Side-chain replacements in a minibinder against the UPF0246 protein EVA60_01450

The starting design is a 63-residue, three-helix minibinder set against UPF0246 protein EVA60_01450 from Gammaproteobacteria. All structures and outcomes described here are computed predictions of the interface, and none is a laboratory measurement.

Target sequence: MLAILSPAKSLNTDLSVDRSMITTPQFLEEATTLTNMMREFSPSDLASLMKLSDKLSALNAARFEQWSPDHQADDLLPAVYAFNGDVYQGLDVQTLGPDALNQLAGHVRILSGLYGLLRPFDAMRPYRLEMGTKLKGQAITSLPEFWKNKITQRLNADLNGAPLVNLASNEYSAAVDFRAIEGPVISPVFKDLKNGEYKIISFYAKRARGLLARFIVETDAQTVTDLQAFDDGGYRYSNKHSTLDAPCFIRDPEVR

Starting binder sequence: DYQDDIEDIDDPQEAYDKIMELLRELDENEAEYAAAGDGEEYAEKRKELEDLLEDYKEYYENR

Predicted complex (target, then binder):
């Protein structure tokens, strides 16, 4: 089974990691096209487009200027190490054992507004381009529409009929045509007890997506039934709150 | 759903700024809700955003 994750806006930049499994991104021609388009924006335009501070706008303008289709440089981080967000805190790749690291590329894909679909060990250059960014007046106006067929076809080839686990946000999963996925699509749900009800709390749910991705990798999970054993972070499977294609995991405050 | 509006925000300051933006926009429209007879919907949305702010504080202030 293959899990899709959202990227993170925050990136690690000064991290020393094992690069022995590093690979090359599969959509560098498309990433080059998008980078060239983004280079036409001033720092002020980026600030308006992506709601950035002046500092972040200057940083990201410089990132687009420095971006190159050459991903053979020895200072590039694998994508799974580069992203620094709550999902990646849950996945916690730096504490994975050798067997789990060898399974990681078979179980995880990362959605990206710039790269489309990344394998965990794909070399990545620093960037910020959200999948939901509106690019009015450009040749490419919708990143989800630009990526949808390319990402979906790559996912089908990688899945070979195995289940797809959607652990991405709505913004990023908009770039996947789930109706064209050739196997089962599983959408896990994470709920925390608040005021007497089990509810989705996005702050907790993001970390939980990373924890489930970790579980899939560590256990070499193959089926939706395999996911029912997930109990990390105080979560437990709830048959009552689950549907056939949406396994639900619940958590009480005392075990957080 | 306001949970979706903050789903992809990992930076604490960005998440806070987004929640406060959503609250300000809702409160700016209070008279419109009242005029339409939608005071209960306004109150429900405001409670949802107050709960979201509480979730933010619990998550980031307890880390």
């Amino acid at each position: 089974m293959l899990a899709i994750l959202s990227p993170a806006k925050s990136l690690n930049t000064d991290l020393s990691v094992d690069r022995s499994m590093i690979t090359t991104p599969q959509f560098l021609e498309e990433a080059t096209t998008l980078t060239n388009m983004m280079r036409e924006f001033s720092p002020s335009d980026l600030a308006s487009l992506m709601k950035l501070s002046d500092k972040l706008s200057a940083l990201n303008a410089a990132r687009f200027e420095q971006w190159s289709p050459d991903h053979q440089a020895d200072d590039l981080l694998p994508a799974v190490y580069a992203f620094n967000g709550d999902v990646y805190q849950g996945l916690d790749v730096q504490t994975l054992g050798p067997d789990a690291l060898n399974q990681l590329a078979g179980h995880v894909r990362i959605l990206s507004g710039l790269y489309g679909l990344l394998r965990p060990f794909d070399a990545m250059r620093p960037y910020r381009l959200e999948m939901g960014t509106k690019l009015k007046g450009q040749a490419i106006t919708s990143l989800p529409e630009f990526w949808k067929n390319k990402i979906t076809q790559r996912l089908n080839a990688d899945l070979n009929g195995a289940p797809l686990v959607n652990l991405a946000s709505n913004e990023y999963s908009a770039a996947v045509d789930f109706r064209a996925i050739e196997g089962p699509v599983i959408s896990p749900v994470f709920k925390d007890l608040k005021n007497g009800e089990y509810k989705i709390i996005s702050f907790y749910a993001k970390r939980a997506r990373g924890l489930l991705a970790r579980f899939i990798v560590e256990t070499d999970a193959q089926t939706v039934t395999d996911l029912q054993a997930f109990d990390d972070g105080g979560y437990r499977y709830s048959n009552k709150h689950s549907t056939l294609d949406a396994p639900c995991f619940i958590r009480d405050p005392e075990v957080r | 759903d306001y949970q979706d509006d903050i789903e992809d925000i990992d930076d604490p300051q960005e998440a806070y700024d987004k929640i406060m933006e959503l609250l300000r926009e809702l409160d700016e429209n209070e008279a419109e809700y009242a005029a339409a007879g939608d005071g209960e919907e306004y109150a429900e949305k405001r409670k949802e955003l107050e709960d979201l702010l509480e979730d933010y504080k619990e998550y980031y202030e307890n880390r």

The binder's I6, D55, Y56, Y59 and Y60 gather around the target's F203. An acidic loop follows the first helix, with binder E7 and D10 forming salt bridges to target R209 and K206. Further out, binder E14 pairs with target R128, E54 and D55 with target K194, E58 with target R256, and R63 with target D86. Each candidate is made from, and compared with, the best design so far, called the incumbent. Replacements always refer to binder residues.

1. E7D + Y56F is computed to be favorable. In the loop, the shorter D7 still rests on target S169 and pairs with R209, but exchanges a backbone hydrogen bond to K206 for a hydrogen bond to S202. Binder Q3 gives up its bond to that serine's side chain. In the third helix, F56 lies against target F203 as the tyrosine did, suggesting that the hydroxyl is dispensable. Either replacement could supply the gain, and both pass into the new incumbent.

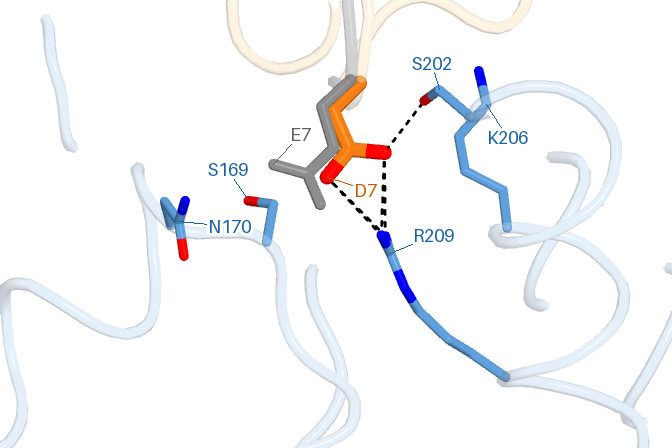
E7D beside target S169, S202, K206 and R209, with the old side chain in gray, the new one in orange and target residues in blue. In every panel, a dashed line is a polar contact in that particular model; the text counts only contacts that most of the models share.

2. E21S + K57F is computed to be neutral. Serine at position 21, in the second helix, cannot maintain the glutamate's salt bridge with target K51, while position 57 makes no lasting contact as lysine or phenylalanine. The bridge appears to contribute little, and the incumbent stays.

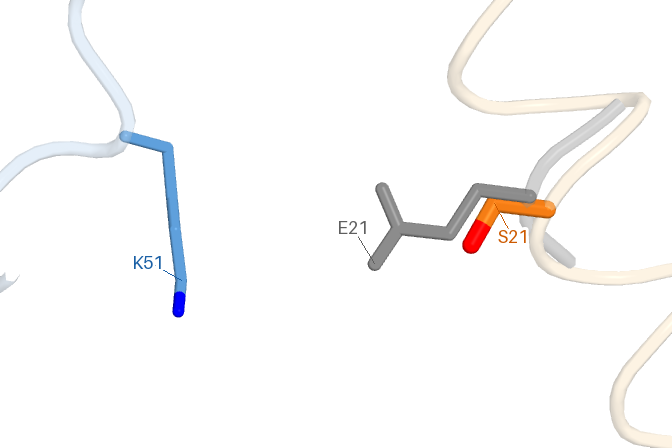
E21S with target K51.

3. For Q3M + E54V, the computed effect is strongly unfavorable. The candidate cannot be placed reliably on the target, so only the old contacts offer clues. Q3, in the first helix, hydrogen-bonded to the backbone of target I200 and S202, and E54, in the third, paired with target K194. Neither hydrophobic substitute can do the same, and valine is also a poor helix former, but the two effects cannot be separated.

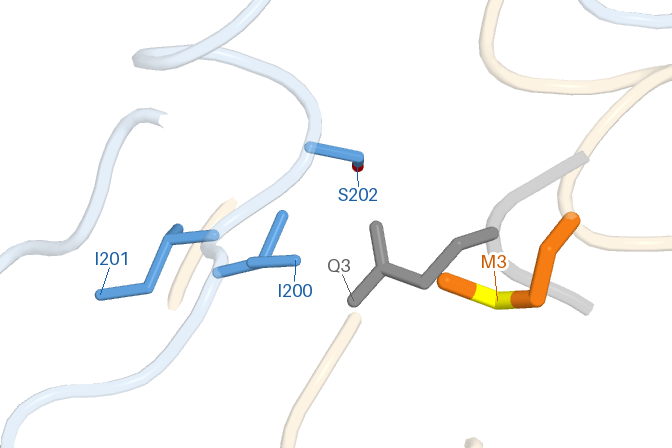
Q3M alongside target I200, I201 and S202.

4. Q3A + E32K + L53F is computed to make little difference, and the incumbent is kept. A3 only grazes target S202, and positions 32 and 53 remain out of steady contact. Binder D7 shifts its hydrogen bond from target S202 to K206, and binder E54 loses its bridge to target K194. Since the glutamine's bonds and this bridge can lapse together, their loss alone probably does not explain candidate 3.

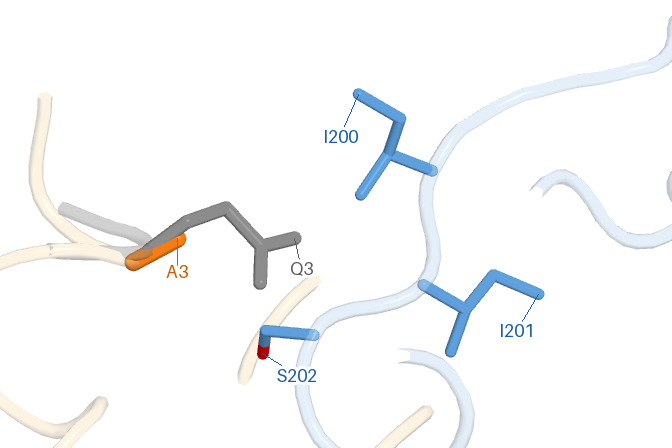
Q3A near target I200, I201 and S202.

5. D7N + D8E + A15P is computed to be highly unfavorable. No dependable binding mode emerges. Asparagine removes the charge that paired D7 with target R209. Binder D8, which bonded to target S169 and lay against Y172, becomes a longer acid near the like-charged target E171. Proline replaces an alanine that brushed target F203 and may distort the second helix. Any of these could be responsible.

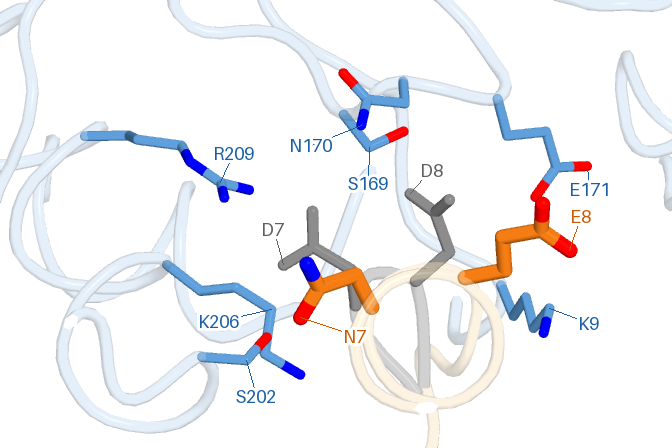
D7N and D8E, laid onto the incumbent's pose, with target S169, E171, K206 and R209.

6. With I6V + M20Q + Y42W, the computed outcome is essentially unchanged. The smaller V6 still reaches target F203 from the first helix, and positions 20 and 42 have no steady partner before or after. Binder L52 comes against target F203, while Q3 loses its bond to target I200. Position 6 seems to tolerate a smaller branched side chain, but the candidate is not adopted.

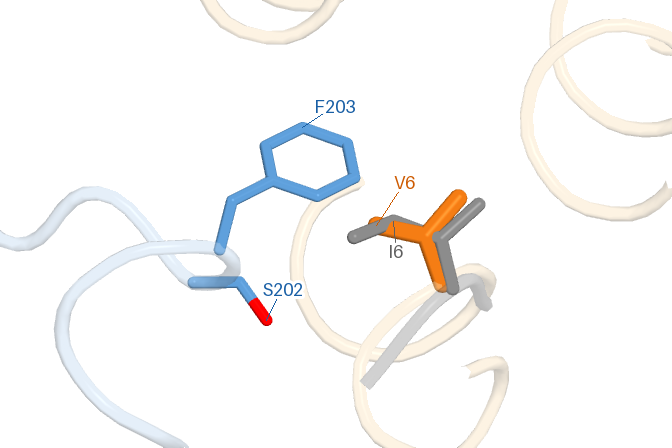
I6V next to target S202 and F203.

7. K18D + Y59K is computed to be strongly unfavorable. The model finds no convincing arrangement for the complex. An acid at position 18 should in principle suit the nearby target K51 better than lysine does. Y59, however, lay against target F203 and Y204, and a flexible, charged lysine is a poor substitute for a ring there. Lost aromatic packing is the likelier cause, though it is not isolated.

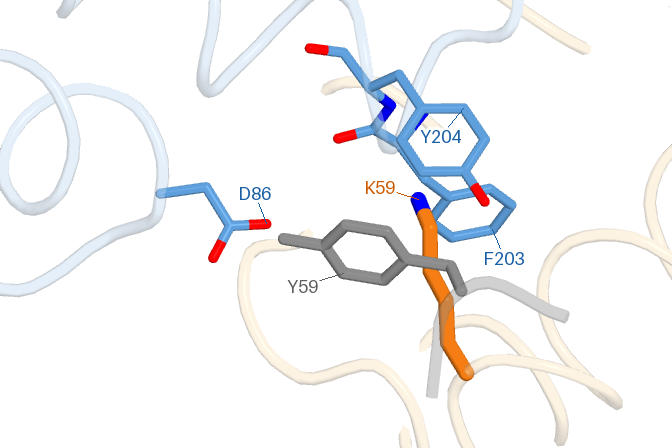
Y59K, superimposed on the incumbent's pose, with target D86, F203 and Y204.

8. The combination Q3A + A15I + D51E is computed to be favorable. Where alanine scarcely reached target F203, I15 now packs against it from the second helix, and binder L52 joins in. A3 retains only a faint contact with target S202, and position 51 trades a marginal contact with target K194 for one with K199. Binder D7 bonds to target K206 instead of S202, and binder R63 gains a hydrogen bond to target Q89. Fuller burial of the phenylalanine is a plausible explanation, especially as Q3A brought no evident gain in candidate 4. All three replacements enter the incumbent.

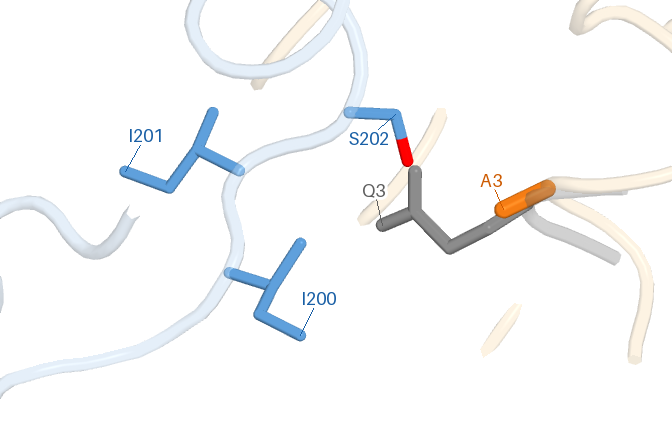
Q3A with target I200, I201 and S202.

9. D7Q + E14W + Y60H proves markedly unfavorable in the computation. Its position on the target is unresolved. The replacements remove the acids that paired with target R209 and R128, and put a smaller, more polar ring where Y60 met target F203. As in candidate 5, an amide at position 7 accompanies a large decline, which is consistent with a need for charge there but does not establish it.

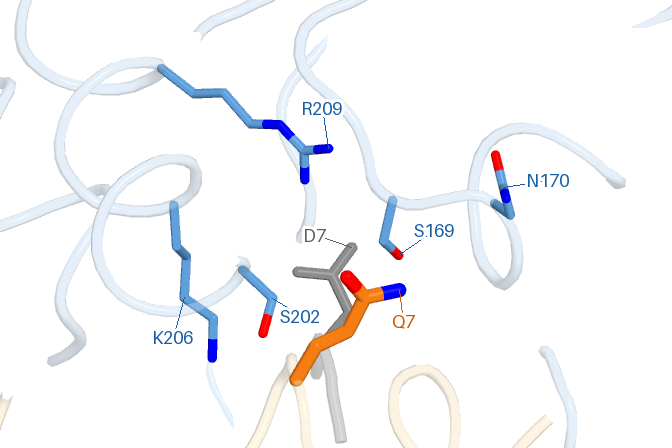
D7Q among target S169, S202, K206 and R209.

10. I6V + Y42W + K57L is computed to be neutral, leaving the incumbent in place. Valine again preserves the contact with target F203, and the two third-helix replacements engage nothing consistently. Binder Y60 slips off target F203 without apparent cost, so that contact may be a secondary one.

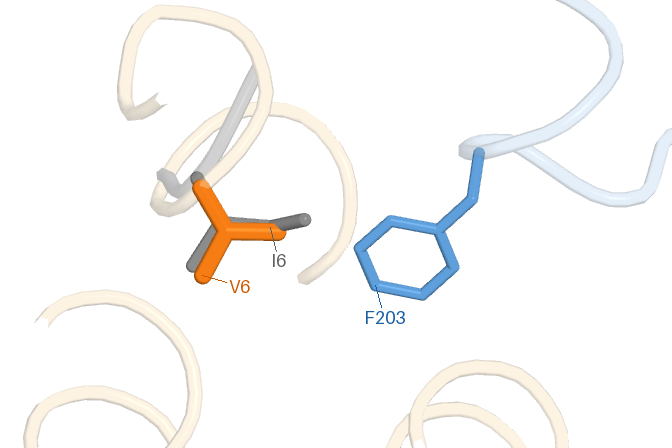
I6V beside target F203.

11. The computed effect of K18R + K45D + E54P is severely unfavorable. No trustworthy pose is obtained. Arginine keeps the positive charge that sat near target K51, and K45 had no steady partner. P54 removes the acid facing target K194 and places a residue lacking a backbone NH within the third helix. Disruption of that helix, which carries much of the interface, is a reasonable suspicion.

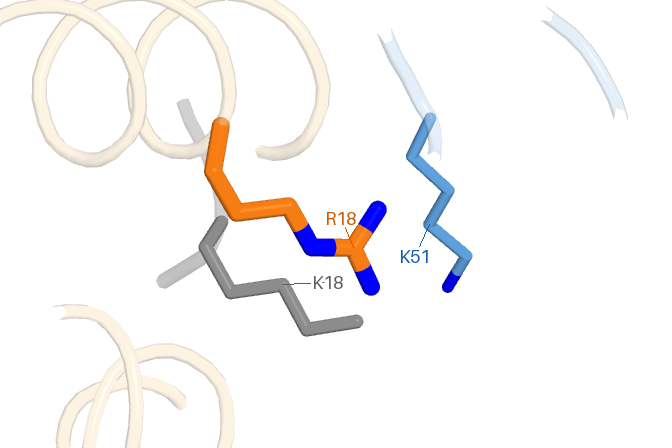
K18R near target K51.

12. A3E + L52T + E54K is also computed to be strongly unfavorable. E3 settles against target S202 and binder D8 against target E171, but the smaller, polar T52 largely withdraws from target F203. K54 makes no stable contact where glutamate paired with target K194. Thinner hydrophobic packing and a charge reversal facing lysine could both contribute.

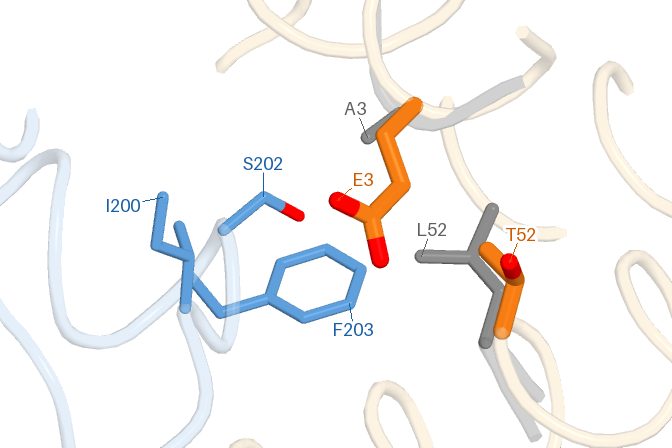
L52T and A3E with target I200, S202 and F203.

13. K18R + D38Q is computed to be neither favorable nor unfavorable, and is not retained. R18 sits near target K51 as lysine did, and position 38 remains without a partner. Binder E58 gains a salt bridge to target R256 while binder E21 loses its own to target K51. The arginine's tolerance here suggests that the other replacements caused the decline in candidate 11.

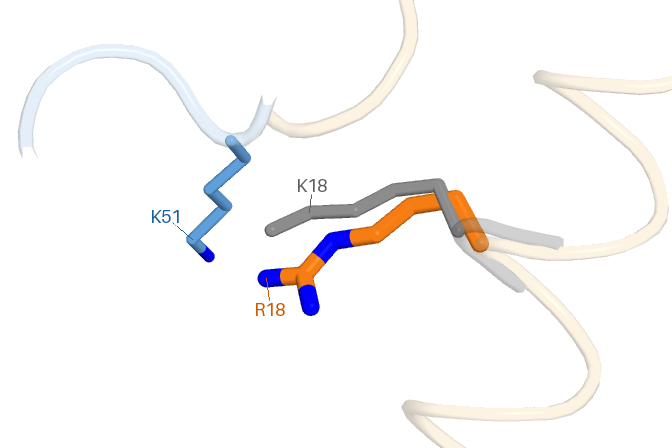
K18R and the neighboring target K51.

14. I6V + K18R leaves the computed result about level, so the incumbent stands. V6 keeps its contact with target F203, and R18 remains close to target K51. Binder D10 moves from target G85 and D86 to target A8 and the backbone of K9 and S10, while still pairing with K206. The loop apparently has more than one acceptable arrangement.

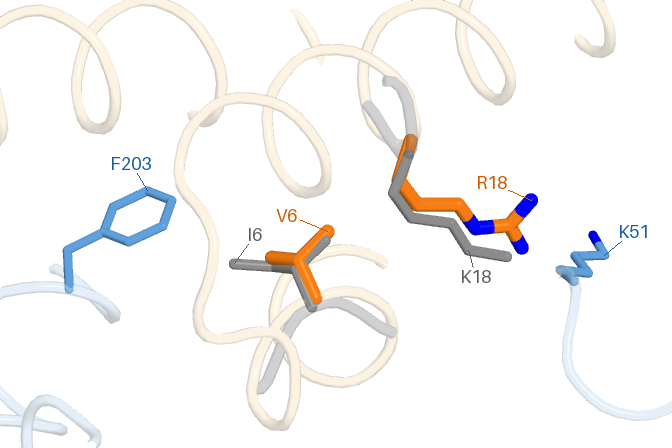
I6V and K18R with target F203 and K51.

15. L52F + E58D + R63Q is computed to be unfavorable by a wide margin. F52 still lies against target F203, and D58 hydrogen-bonds to target Y204, which the glutamate only skimmed. The terminal Q63 loses the arginine's salt bridge to target D86 and hydrogen bond to Q89, although it also removes a like charge near target R207. Losing this anchor may explain the result, but crowding by the larger ring at position 52 cannot be excluded.

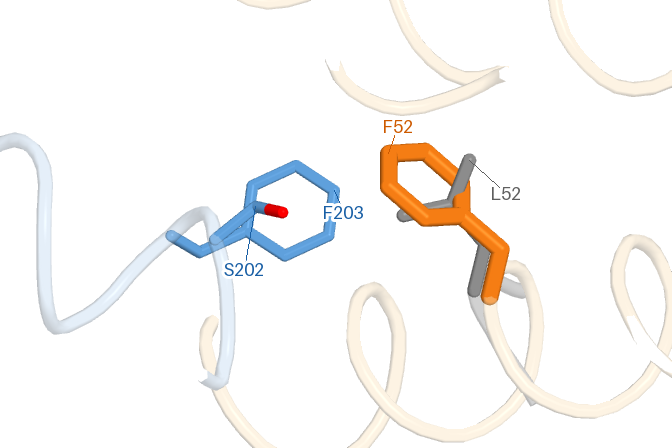
L52F beside target S202 and F203.

The best design overall is candidate 8, which carries Q3A + E7D + A15I + D51E + Y56F relative to the start. It is computed to be far more favorable than the starting design, and its interface is predicted with confidence.

Final binder sequence: DYADDIDDIDDPQEIYDKIMELLRELDENEAEYAAAGDGEEYAEKRKELEELLEDFKEYYENR

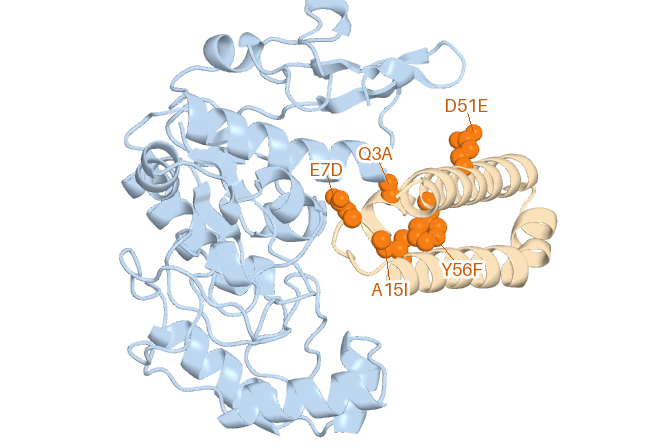
The final complex, with the target in pale blue, the binder in pale orange and side chains differing from the start as orange spheres.

The predictions favor a hydrophobic enclosure of target F203, built from isoleucine or valine at binder position 6, isoleucine at 15, leucine at 52 and aromatic rings at 56, 59 and, perhaps less critically, 60. Around it they favor complementary charges: binder D7, D10 and E14 facing target R209, K206 and R128, binder E54 and D55 facing target K194, and binder R63 facing target D86. Position 3 can be small, and the replacements tried at 20, 21, 32, 38, 42, 53 and 57 appear to matter little. The predictions argue against prolines within helices, polar substitutes at 52 or 59, and removing the charge at 7, 54 or 63. Each of these cautions remains an inference, because the replacements behind it were made in combination.